Side-chain replacements in an antibody Fv modelled against a YutD family protein

The target was a YutD family protein from Amphibacillus, and the sequence used may represent a single domain of it. The modelled site comprised a helical stretch rich in tyrosine and acidic residues, with neighbouring loops and strand residues. All structures and outcomes described here were computed, and none was measured experimentally.

Target sequence: MMLEVEVEGQTYQVVENFKDGFQEKAFVERFSDILTKYDFIVGDWGYEQLRLKGFFDDQNTKASFDTKASTIDDYLYEYCNFGCAYFIVKRMG

Starting Fv: VH: QVQLQQSGAELARPGASVKLSCKASGYTSIFFPINWVKQRTGQGLEWIGEILTDLGDAYYNEKFKGKATLTADKSSSTAYMQLSSLTSEDSAVYFCTRPIKLGGRHVAILAYWGQGTLVTVSA VL: QAVVTQESALTTSPGETVTLTCRSSTGAVTDDHNMNWVQEKPDHLFTGLIGGTSYRVPGVPARFSGSLIGDKAALTITGAQTEDEAIYFCALEKNGRYVFGGGTKLTVL

Structure prediction before any mutation:
């Protein structure tokens, strides 16, 4: 069962959804076109408001030390506060 | 381990600004929040705010909005707090502190603290 | 805004068990809350001890334990030592924000 969303001409697949963190309306409202360059977008509810951060696949030449997808777990560990819901979407195409 | 080194004491006049620093060292995550706390002499603690040092996002206690400005330089692992429009009410020791997360619920605990920076505001 | 309330002072003796409590004005403290306990020793030496109900920071001596007693968070020192003389603050965390209690001065005689 695939959960997908289209925004800003891009299709995203929800690949992780902790505590139902993915809410399409909130995702679309917080989305900005600067996020379209990333391979993954992580959303979290740790600070009362949905926050979105982009990550590149580790092999992507645009990736820096703090935007590699392999650091997503560390990002969530430090910033997704006690009991916070989160999700990860992957850019399709 | 993790160490938080704060800048030296500040002496300032009313109406001035000061900028305090907090440098993290040791084996730290590339993502780390820094909290700032105020302690006036003989009084308790007040939480000022938190900065997510790599993102630059800051979250404030409403009482300190307009008084404190939190910034960071992630390349040097340093967080900053500027206090503006100083009054005698701002004379205090200011601490930076970094939480750790424990358990499967990721409970935040203010585990590591800097040594504090004394700010004295006098006419 | 929440108000976090603690005993102002407690006295114990070496080897005794002492319990500090912390309550919130917003209601009972439960396992769904994150109450921190922080120790201040002389010369502004702050150390985090416990968060949540009972999560102990690594390196904190096992004589420090956390629990819930009635509607309050509790910090228990089992077999108090003279070096445990300090001020103990609790702090309620929610969504990355903290509210500190007034602190409990623990004297060990």
């Amino acid at each position: 069962m695939m959960l997908e969303v289209e925004v800003e001409g891009q299709t995203y697949q929800v690949v992780e959804n902790f505590k139902d963190g993915f809410q399409e309306k909130a995702f679309v409202e917080r989305f900005s076109d600067i996020l379209t360059k990333y391979d993954f977008i992580v959303g979290d509810w740790g600070y009362e408001q949905l926050r979105l951060k982009g990550f590149f696949d580790d092999q992507n030449t645009k990736a820096s030390f703090d935007t590699k997808a392999s650091t997503i777990d560390d990002y969530l560990y430090e910033y997704c506060n006690f009991g916070c819901a989160y999700f990860i979407v992957k850019r399709m195409g | 381990q993790v160490q938080l080194q704060q800048s030296g004491a500040e002496l300032a006049r009313p109406g001035a600004s000061v900028k305090l620093s907090c440098k993290a060292s040791g084996y730290t995550s590339i993502f780390f929040p820094i909290n700032w706390v105020k302690q006036r002499t003989g009084q308790g603690l007040e939480w000022i705010g938190e900065i997510l040092t790599d993102l630059g996002d800051a979250y404030y206690n409403e009482k300190f909005k307009g008084k404190a400005t939190l910034t960071a330089d992630k390349s040097s692992s340093t967080a900053y707090m500027q206090l503006s429009s100083l009054t005698s009410e701002d004379s205090a020791v200011y601490f930076c502190t970094r939480p750790i997360k424990l358990g499967g619920r990721h409970v935040a605990i203010l585990a590591y603290w800097g040594q504090g920076t004394l700010v004295t505001v006098s006419a | 805004q929440a108000v976090v309330t603690q005993e102002s002072a407690l006295t114990t003796s070496p080897g005794e068990t002492v319990t500090l409590t912390c309550r919130s004005s917003t209601g009972a403290v439960t396992d769904d809350h994150n109450m921190n306990w922080v120790q201040e020793k002389p010369d502004h030496l702050f150390t985090g001890l416990i968060g949540g109900t009972s999560y102990r920071v690594p390196g904190v001596p096992a004589r420090f334990s956390g629990s819930l007693i009635g509607d309050k968070a509790a910090l228990t020192i089992t077999g108090a030592q003279t070096e445990d003389e300090a001020i103990y603050f609790c702090a309620l965390e929610k969504n990355g924000r903290y509210v500190f209690g007034g602190g409990t001065k623990l004297t060990v005689l």

Binder residues are marked HC (heavy chain) or LC (light chain) and numbered sequentially along each chain; unmarked residues belong to the target. Each variant was made from, and compared with, the best design up to that point, called the working design.

The first variant had phenylalanine in place of HC Asp54, a CDR-H2 residue that lay against Tyr79 and hydrogen-bonded to it, close to the like-charged Asp66. It was predicted to be a looser binder than the working design and was dropped. No reliable pose emerged. Losing the hydrogen bond and adding a bulky ring may have outweighed any relief of charge repulsion.

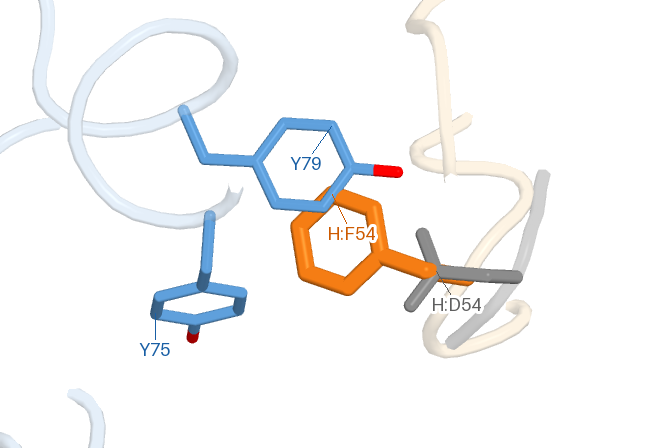
Phenylalanine (orange) in place of HC Asp54 (gray), overlaid on the earlier pose, with target Tyr75 and Tyr79 in blue. These views use one predicted model apiece and draw its polar contacts as dashes; only those that persist from model to model count as bonds in the text.

Aspartate was then put in place of LC Asn95, which touched and hydrogen-bonded to Glu48 from CDR-L3. The predicted association seemed to hold, and the working design stayed as it was. The aspartate only grazed Gly46, Tyr47, Glu48 and Asn81, suggesting that the lost hydrogen bond had contributed little.

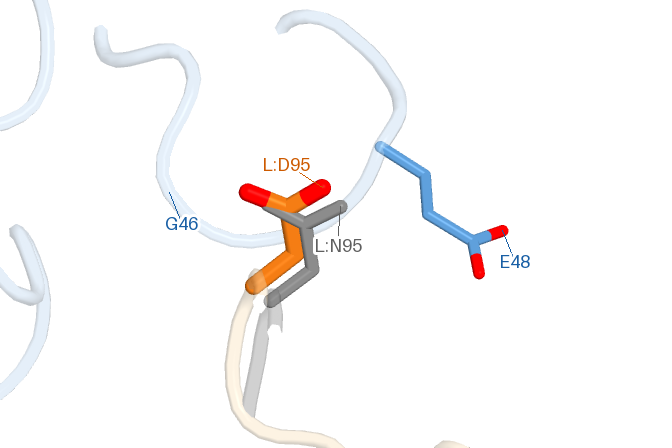
Aspartate in place of LC Asn95, with target Gly46 and Glu48.

One variant combined tyrosine in place of HC Ser29, which rested against Glu78 from CDR-H1, with phenylalanine in place of LC His33, a CDR-L1 residue at the edge of Phe82. Predicted affinity was far lower, and the pair was discarded. The complex could not be modelled with confidence. A large ring may have crowded the serine's position, but the two effects could not be separated.

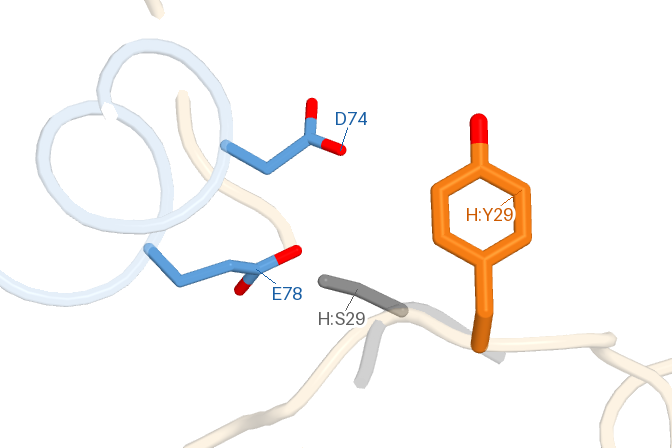
Tyrosine in place of HC Ser29, overlaid on the earlier pose, with target Asp74 and Glu78.

Histidine was tested in place of HC Phe32, whose backbone hydrogen-bonded to Tyr79 from CDR-H1. Predicted affinity was about preserved, and the replacement was not adopted. The backbone bond persisted, as it could with either side chain. Elsewhere, HC Arg105 gained a backbone hydrogen bond with Gly83 while LC Asn95 lost its bond to Glu48, changes that may have offset each other.

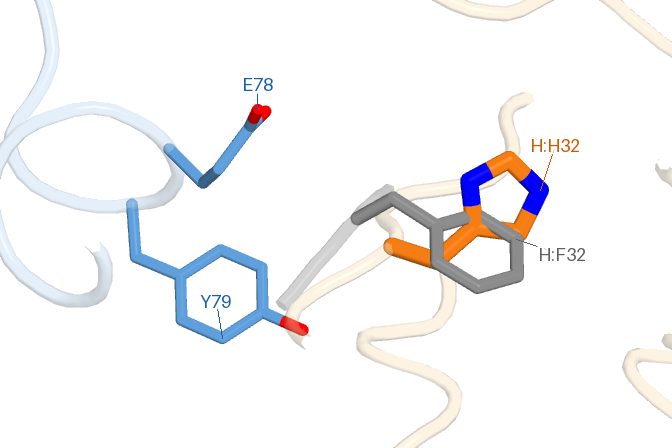
Histidine in place of HC Phe32, with target Glu78 and Tyr79.

Two replacements were made together around CDR-H2: valine in place of HC Thr53, which only brushed Tyr79, and isoleucine in place of HC Tyr59, which lay against Tyr47 and hydrogen-bonded to Arg51. Predicted binding improved, and this variant became the working design. The valine remained peripheral, and the isoleucine kept the Tyr47 contact without the Arg51 bond. In CDR-H3, HC Arg105 gained backbone hydrogen bonds with Phe82 and Gly83, and HC Lys101 came against Asn81, although some contacts were lost, including that of HC Ile30 with Thr71. The Fv may have settled more favorably against the Asn81–Gly83 loop.

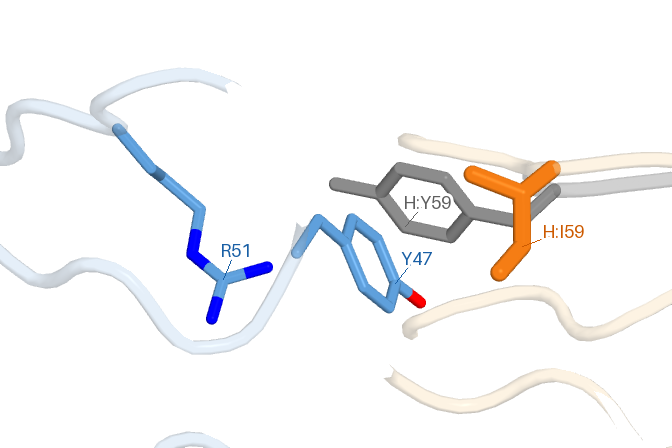
Isoleucine in place of HC Tyr59, with target Tyr47 and Arg51.

Tyrosine was next restored in place of HC Ile59, the neighbour of Tyr47, with HC Val53 retained. The result was a looser predicted binder, so the isoleucine stayed. The Arg51 hydrogen bond returned, but HC Arg105 lost its backbone bond with Phe82, HC Lys101 no longer lay against Asn81, and HC Leu55 left Tyr75. This comparison isolated a benefit of isoleucine, whose smaller side chain probably allowed a better fit elsewhere.

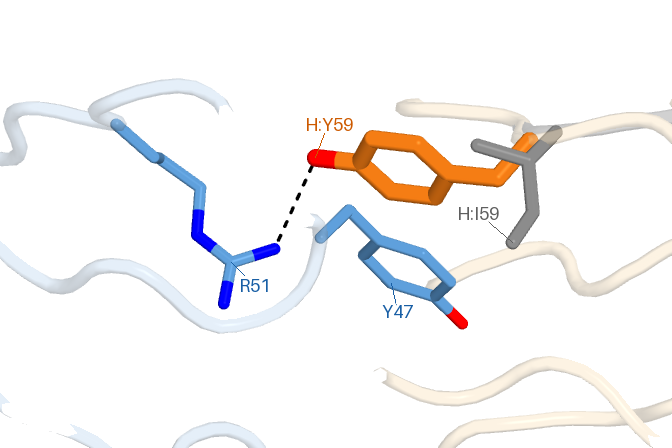
Tyrosine in place of HC Ile59, with target Tyr47 and Arg51.

Tyrosine in place of HC Ile59, beside Tyr47, was also paired with aspartate in place of LC Asn95, which now touched Tyr47 and Glu48. The modelled association seemed to deteriorate, and neither replacement was kept. The aspartate hydrogen-bonded to Asn81 and to the backbone of Tyr47 and Glu48, and the tyrosine reached Arg51. However, HC Lys101 lost Asn81, and the backbone bond between HC Arg105 and Phe82 again disappeared. The new bonds apparently did not repay the cost of the tyrosine.

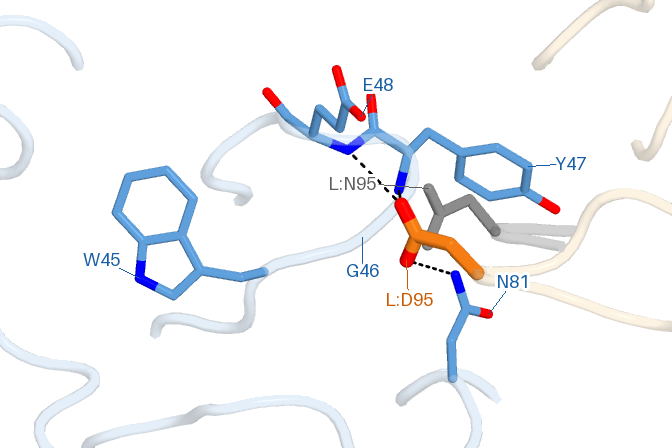
Aspartate in place of LC Asn95, with target Trp45, Gly46, Tyr47, Glu48 and Asn81.

Another pairing joined tyrosine in place of HC Ile59 with arginine in place of HC Lys101. The isoleucine contacted Tyr47, while the lysine hydrogen-bonded to Tyr77, Glu78 and Asn81 and formed a salt bridge with Glu78. Expected affinity was lower, and the working design was unchanged. The arginine kept the hydrogen bonds but not the salt bridge, and the tyrosine touched only Tyr47. LC Arg97 gained a salt bridge with Glu48, but the HC Arg105 backbone bond with Phe82 was lost once more. Either replacement could have contributed to the decline.

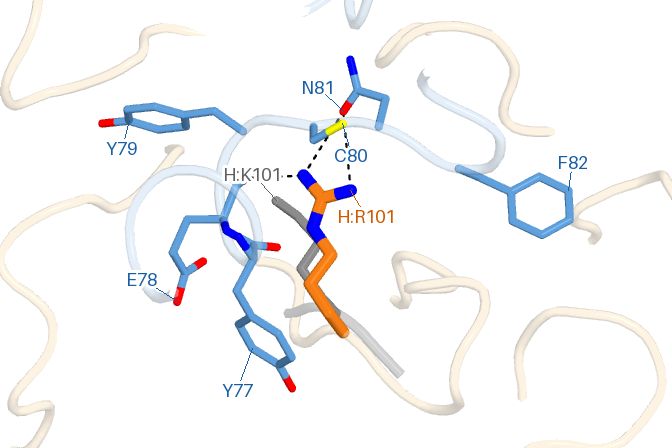
Arginine in place of HC Lys101, with target residues Tyr77 through Phe82.

Asparagine in place of HC Ile30, which leaned on Phe65 and Asp66 from CDR-H1, was combined with isoleucine in place of HC Asp54, which sat near Asp66. Predicted affinity slipped, and the pair was set aside. The Fv adopted a different pose, with the asparagine's backbone hydrogen-bonded to Glu16 and the isoleucine just reaching that residue. Exchanging nonpolar and polar character at these positions may have weakened the original arrangement.

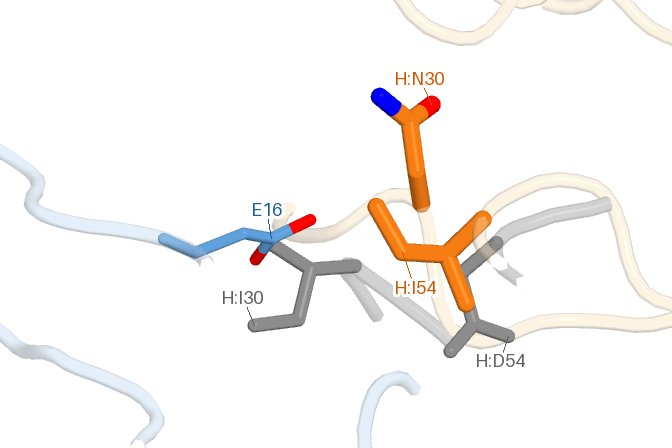
Isoleucine in place of HC Asp54 and asparagine in place of HC Ile30, with target Glu16 and the old binder overlaid on the new pose.

A further variant carried leucine in place of HC Arg98, the CDR-H3 salt-bridge partner of Glu78, and serine in place of LC Asn95, which touched Tyr47 and Glu48. Predicted binding worsened sharply, and both were rejected. No dependable pose was found. Removing a positive charge opposite Glu78 was a plausible cause, although the serine was not tested alone.

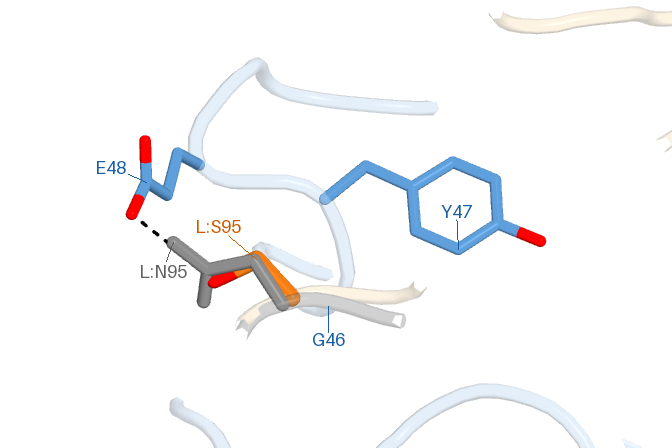
Serine in place of LC Asn95, with target Gly46, Tyr47 and Glu48.

Histidine in place of HC Phe32, still bonded through its backbone to Tyr79, was evaluated again, now alongside HC Val53 and HC Ile59. This variant was a far tighter predicted binder and became the working design. The backbone bond remained, framework residue HC Lys74 came against Phe65 and Asp66, and HC Lys101 lay less closely against Asn81. These modest shifts did not explain the size of the gain. Since histidine had been neutral in the starting design, its benefit appeared to depend on the intervening replacements.

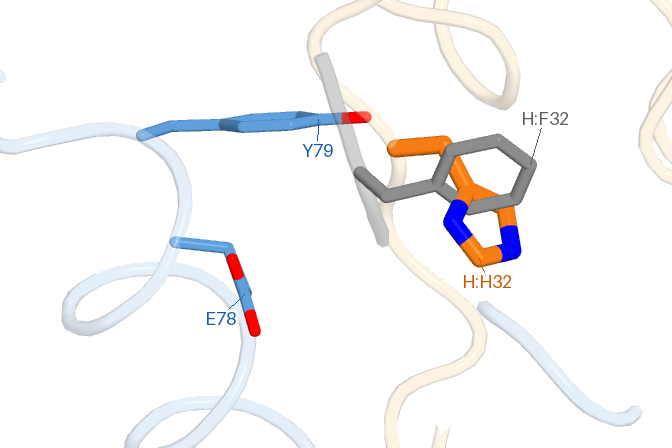
Histidine in place of HC Phe32, with target Glu78 and Tyr79.

Leucine in place of HC Ile30, next to Phe65 and Asp66, was tested with glycine in place of HC Asp54. The aspartate, still near Asp66, now formed a salt bridge with Lys53 as well as touching and hydrogen-bonding to Tyr79. The predicted association seemed to deteriorate greatly, and the variant was dropped. Its pose was uncertain. Glycine could supply none of those side-chain interactions, which probably mattered, though the leucine may have shared responsibility.

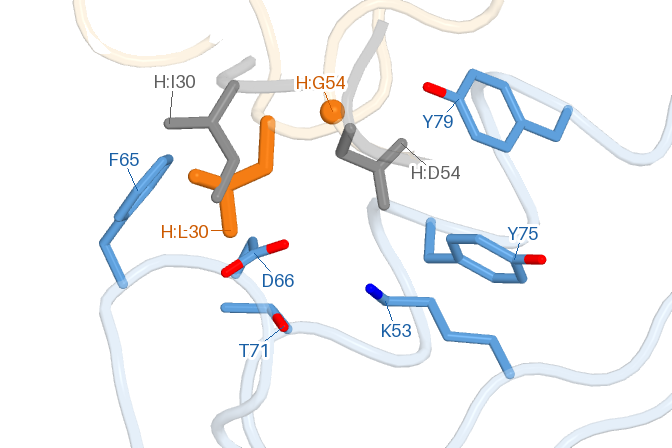
Glycine in place of HC Asp54 and leucine in place of HC Ile30, overlaid on the earlier pose, with target Lys53, Phe65, Asp66, Thr71, Tyr75 and Tyr79.

Arginine was introduced alone in place of HC Lys101, which lay against Tyr77 and Glu78 and hydrogen-bonded to them and to Asn81. Computed affinity was lower, so the lysine was retained. The arginine preserved those contacts and added a salt bridge with Glu78, leaving the decline unexplained by contacts. Its broader guanidinium group may have fitted less comfortably.

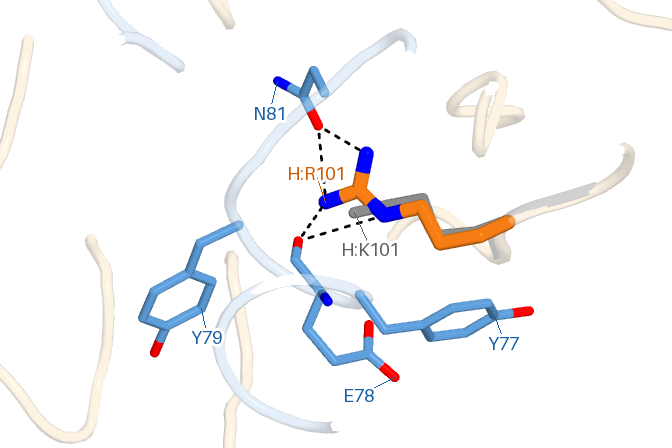
Arginine in place of HC Lys101, with target Tyr77, Glu78, Tyr79 and Asn81.

Asparagine was put in place of LC His33, which had only marginal contact with Phe82. Predicted affinity slipped, and the histidine was kept. The asparagine was equally marginal, but LC Asn34 lost Phe82, HC Phe31 lost Asp66 and HC Lys74 lost Phe65, while HC Leu55 gained Arg51. The histidine may therefore have helped indirectly, by positioning its neighbours.

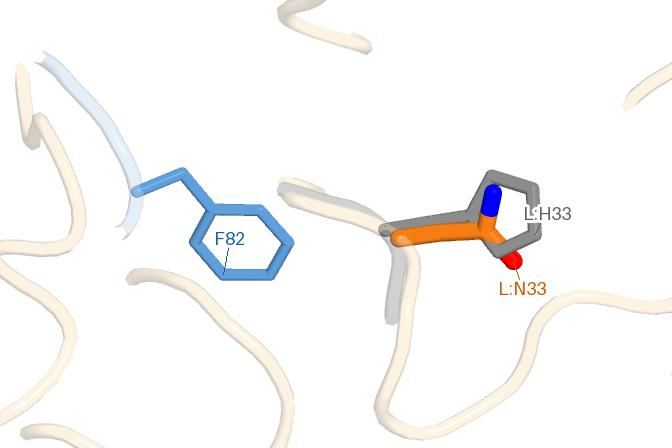
Asparagine in place of LC His33, with target Phe82.

Asparagine in place of HC His32, backbone-bonded to Tyr79, was combined with leucine in place of HC Arg105, which rested on Phe82 and made backbone hydrogen bonds with Phe82 and Gly83. Modelled binding worsened greatly, and neither was carried forward. No trustworthy pose was obtained. Backbone bonds could in principle survive both replacements, so the original side chains may have supported the loop conformations, in unknown proportion.

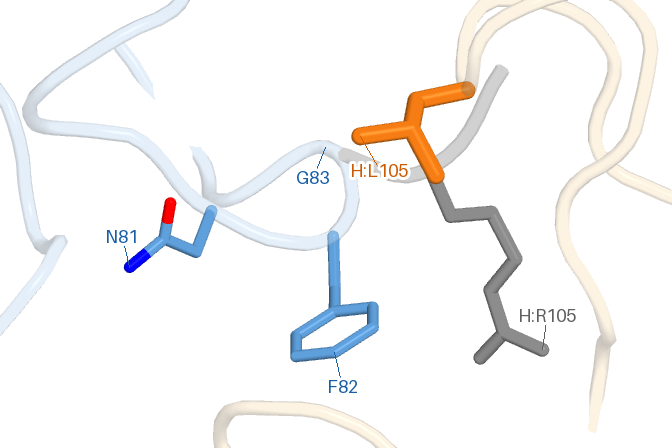
Leucine in place of HC Arg105, with target Asn81, Phe82 and Gly83.

Valine was examined in place of HC Phe31, whose ring sat among Asp66, Thr71, Asp74, Tyr75, Glu78 and Tyr79. The variant was predicted to be a far looser binder and was discarded. It could not be placed confidently on the target. Valine was probably too short to fill the space along the helix, suggesting that the ring served as an anchor.

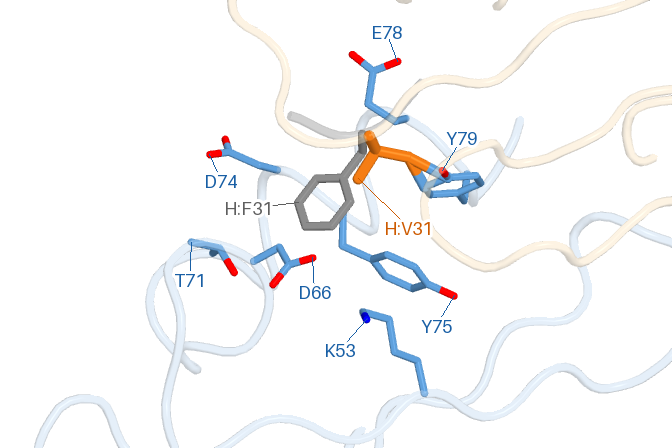
Valine in place of HC Phe31, overlaid with target Lys53, Asp66, Thr71, Asp74, Tyr75, Glu78 and Tyr79.

Glycine was put in place of HC Leu52, which nestled against Tyr47, Arg51 and Tyr79 from CDR-H2. The predicted association seemed to deteriorate sharply, and the leucine stayed. The glycine scarcely reached the two tyrosines, and several contacts elsewhere were lost, including the hydrogen bond from HC Asp54 to Tyr79. Gains that included a salt bridge from HC Asp57 to Arg51 and a backbone bond from HC Val53 to Tyr79 apparently could not replace the missing hydrophobic bulk.

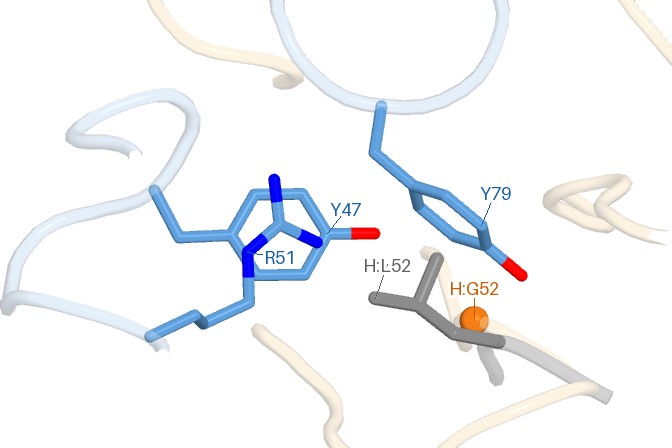
Glycine in place of HC Leu52, with target Tyr47, Arg51 and Tyr79.

The best design overall carried histidine in place of HC Phe32, valine in place of HC Thr53 and isoleucine in place of HC Tyr59. Its interface was modelled with confidence, and it was predicted to bind far better than the starting Fv.

Final Fv: VH: QVQLQQSGAELARPGASVKLSCKASGYTSIFHPINWVKQRTGQGLEWIGEILVDLGDAIYNEKFKGKATLTADKSSSTAYMQLSSLTSEDSAVYFCTRPIKLGGRHVAILAYWGQGTLVTVSA VL: QAVVTQESALTTSPGETVTLTCRSSTGAVTDDHNMNWVQEKPDHLFTGLIGGTSYRVPGVPARFSGSLIGDKAALTITGAQTEDEAIYFCALEKNGRYVFGGGTKLTVL

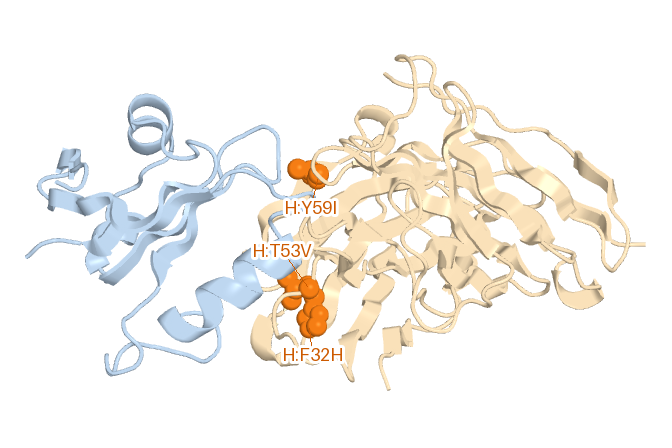
The whole final complex, with the target in pale blue, the binder in pale orange and the side chains that differ from the start as orange spheres.

The predictions favored a binder that surrounded Tyr79 and its helix, with a large aromatic side chain at HC position 31 and a leucine-sized hydrophobic one at HC position 52. They preferred isoleucine to tyrosine at HC position 59, beside Tyr47, and histidine at HC position 32 once HC Val53 and HC Ile59 were present; the valine's own contribution was not isolated. Among the polar positions, they favored aspartate at HC 54, facing Lys53 and Tyr79, lysine over arginine at HC 101, and histidine over asparagine at LC 33. Retaining HC Arg98 opposite Glu78, HC Arg105 against Phe82 and HC Ile30 against Phe65 was also consistent with the results, although these were changed only in pairs.

The predictions argued against shrinking the hydrophobic anchors, removing the HC Asp54 carboxylate merely because Asp66 was near, and judging a replacement by an added hydrogen bond or salt bridge rather than by the fit of the whole interface.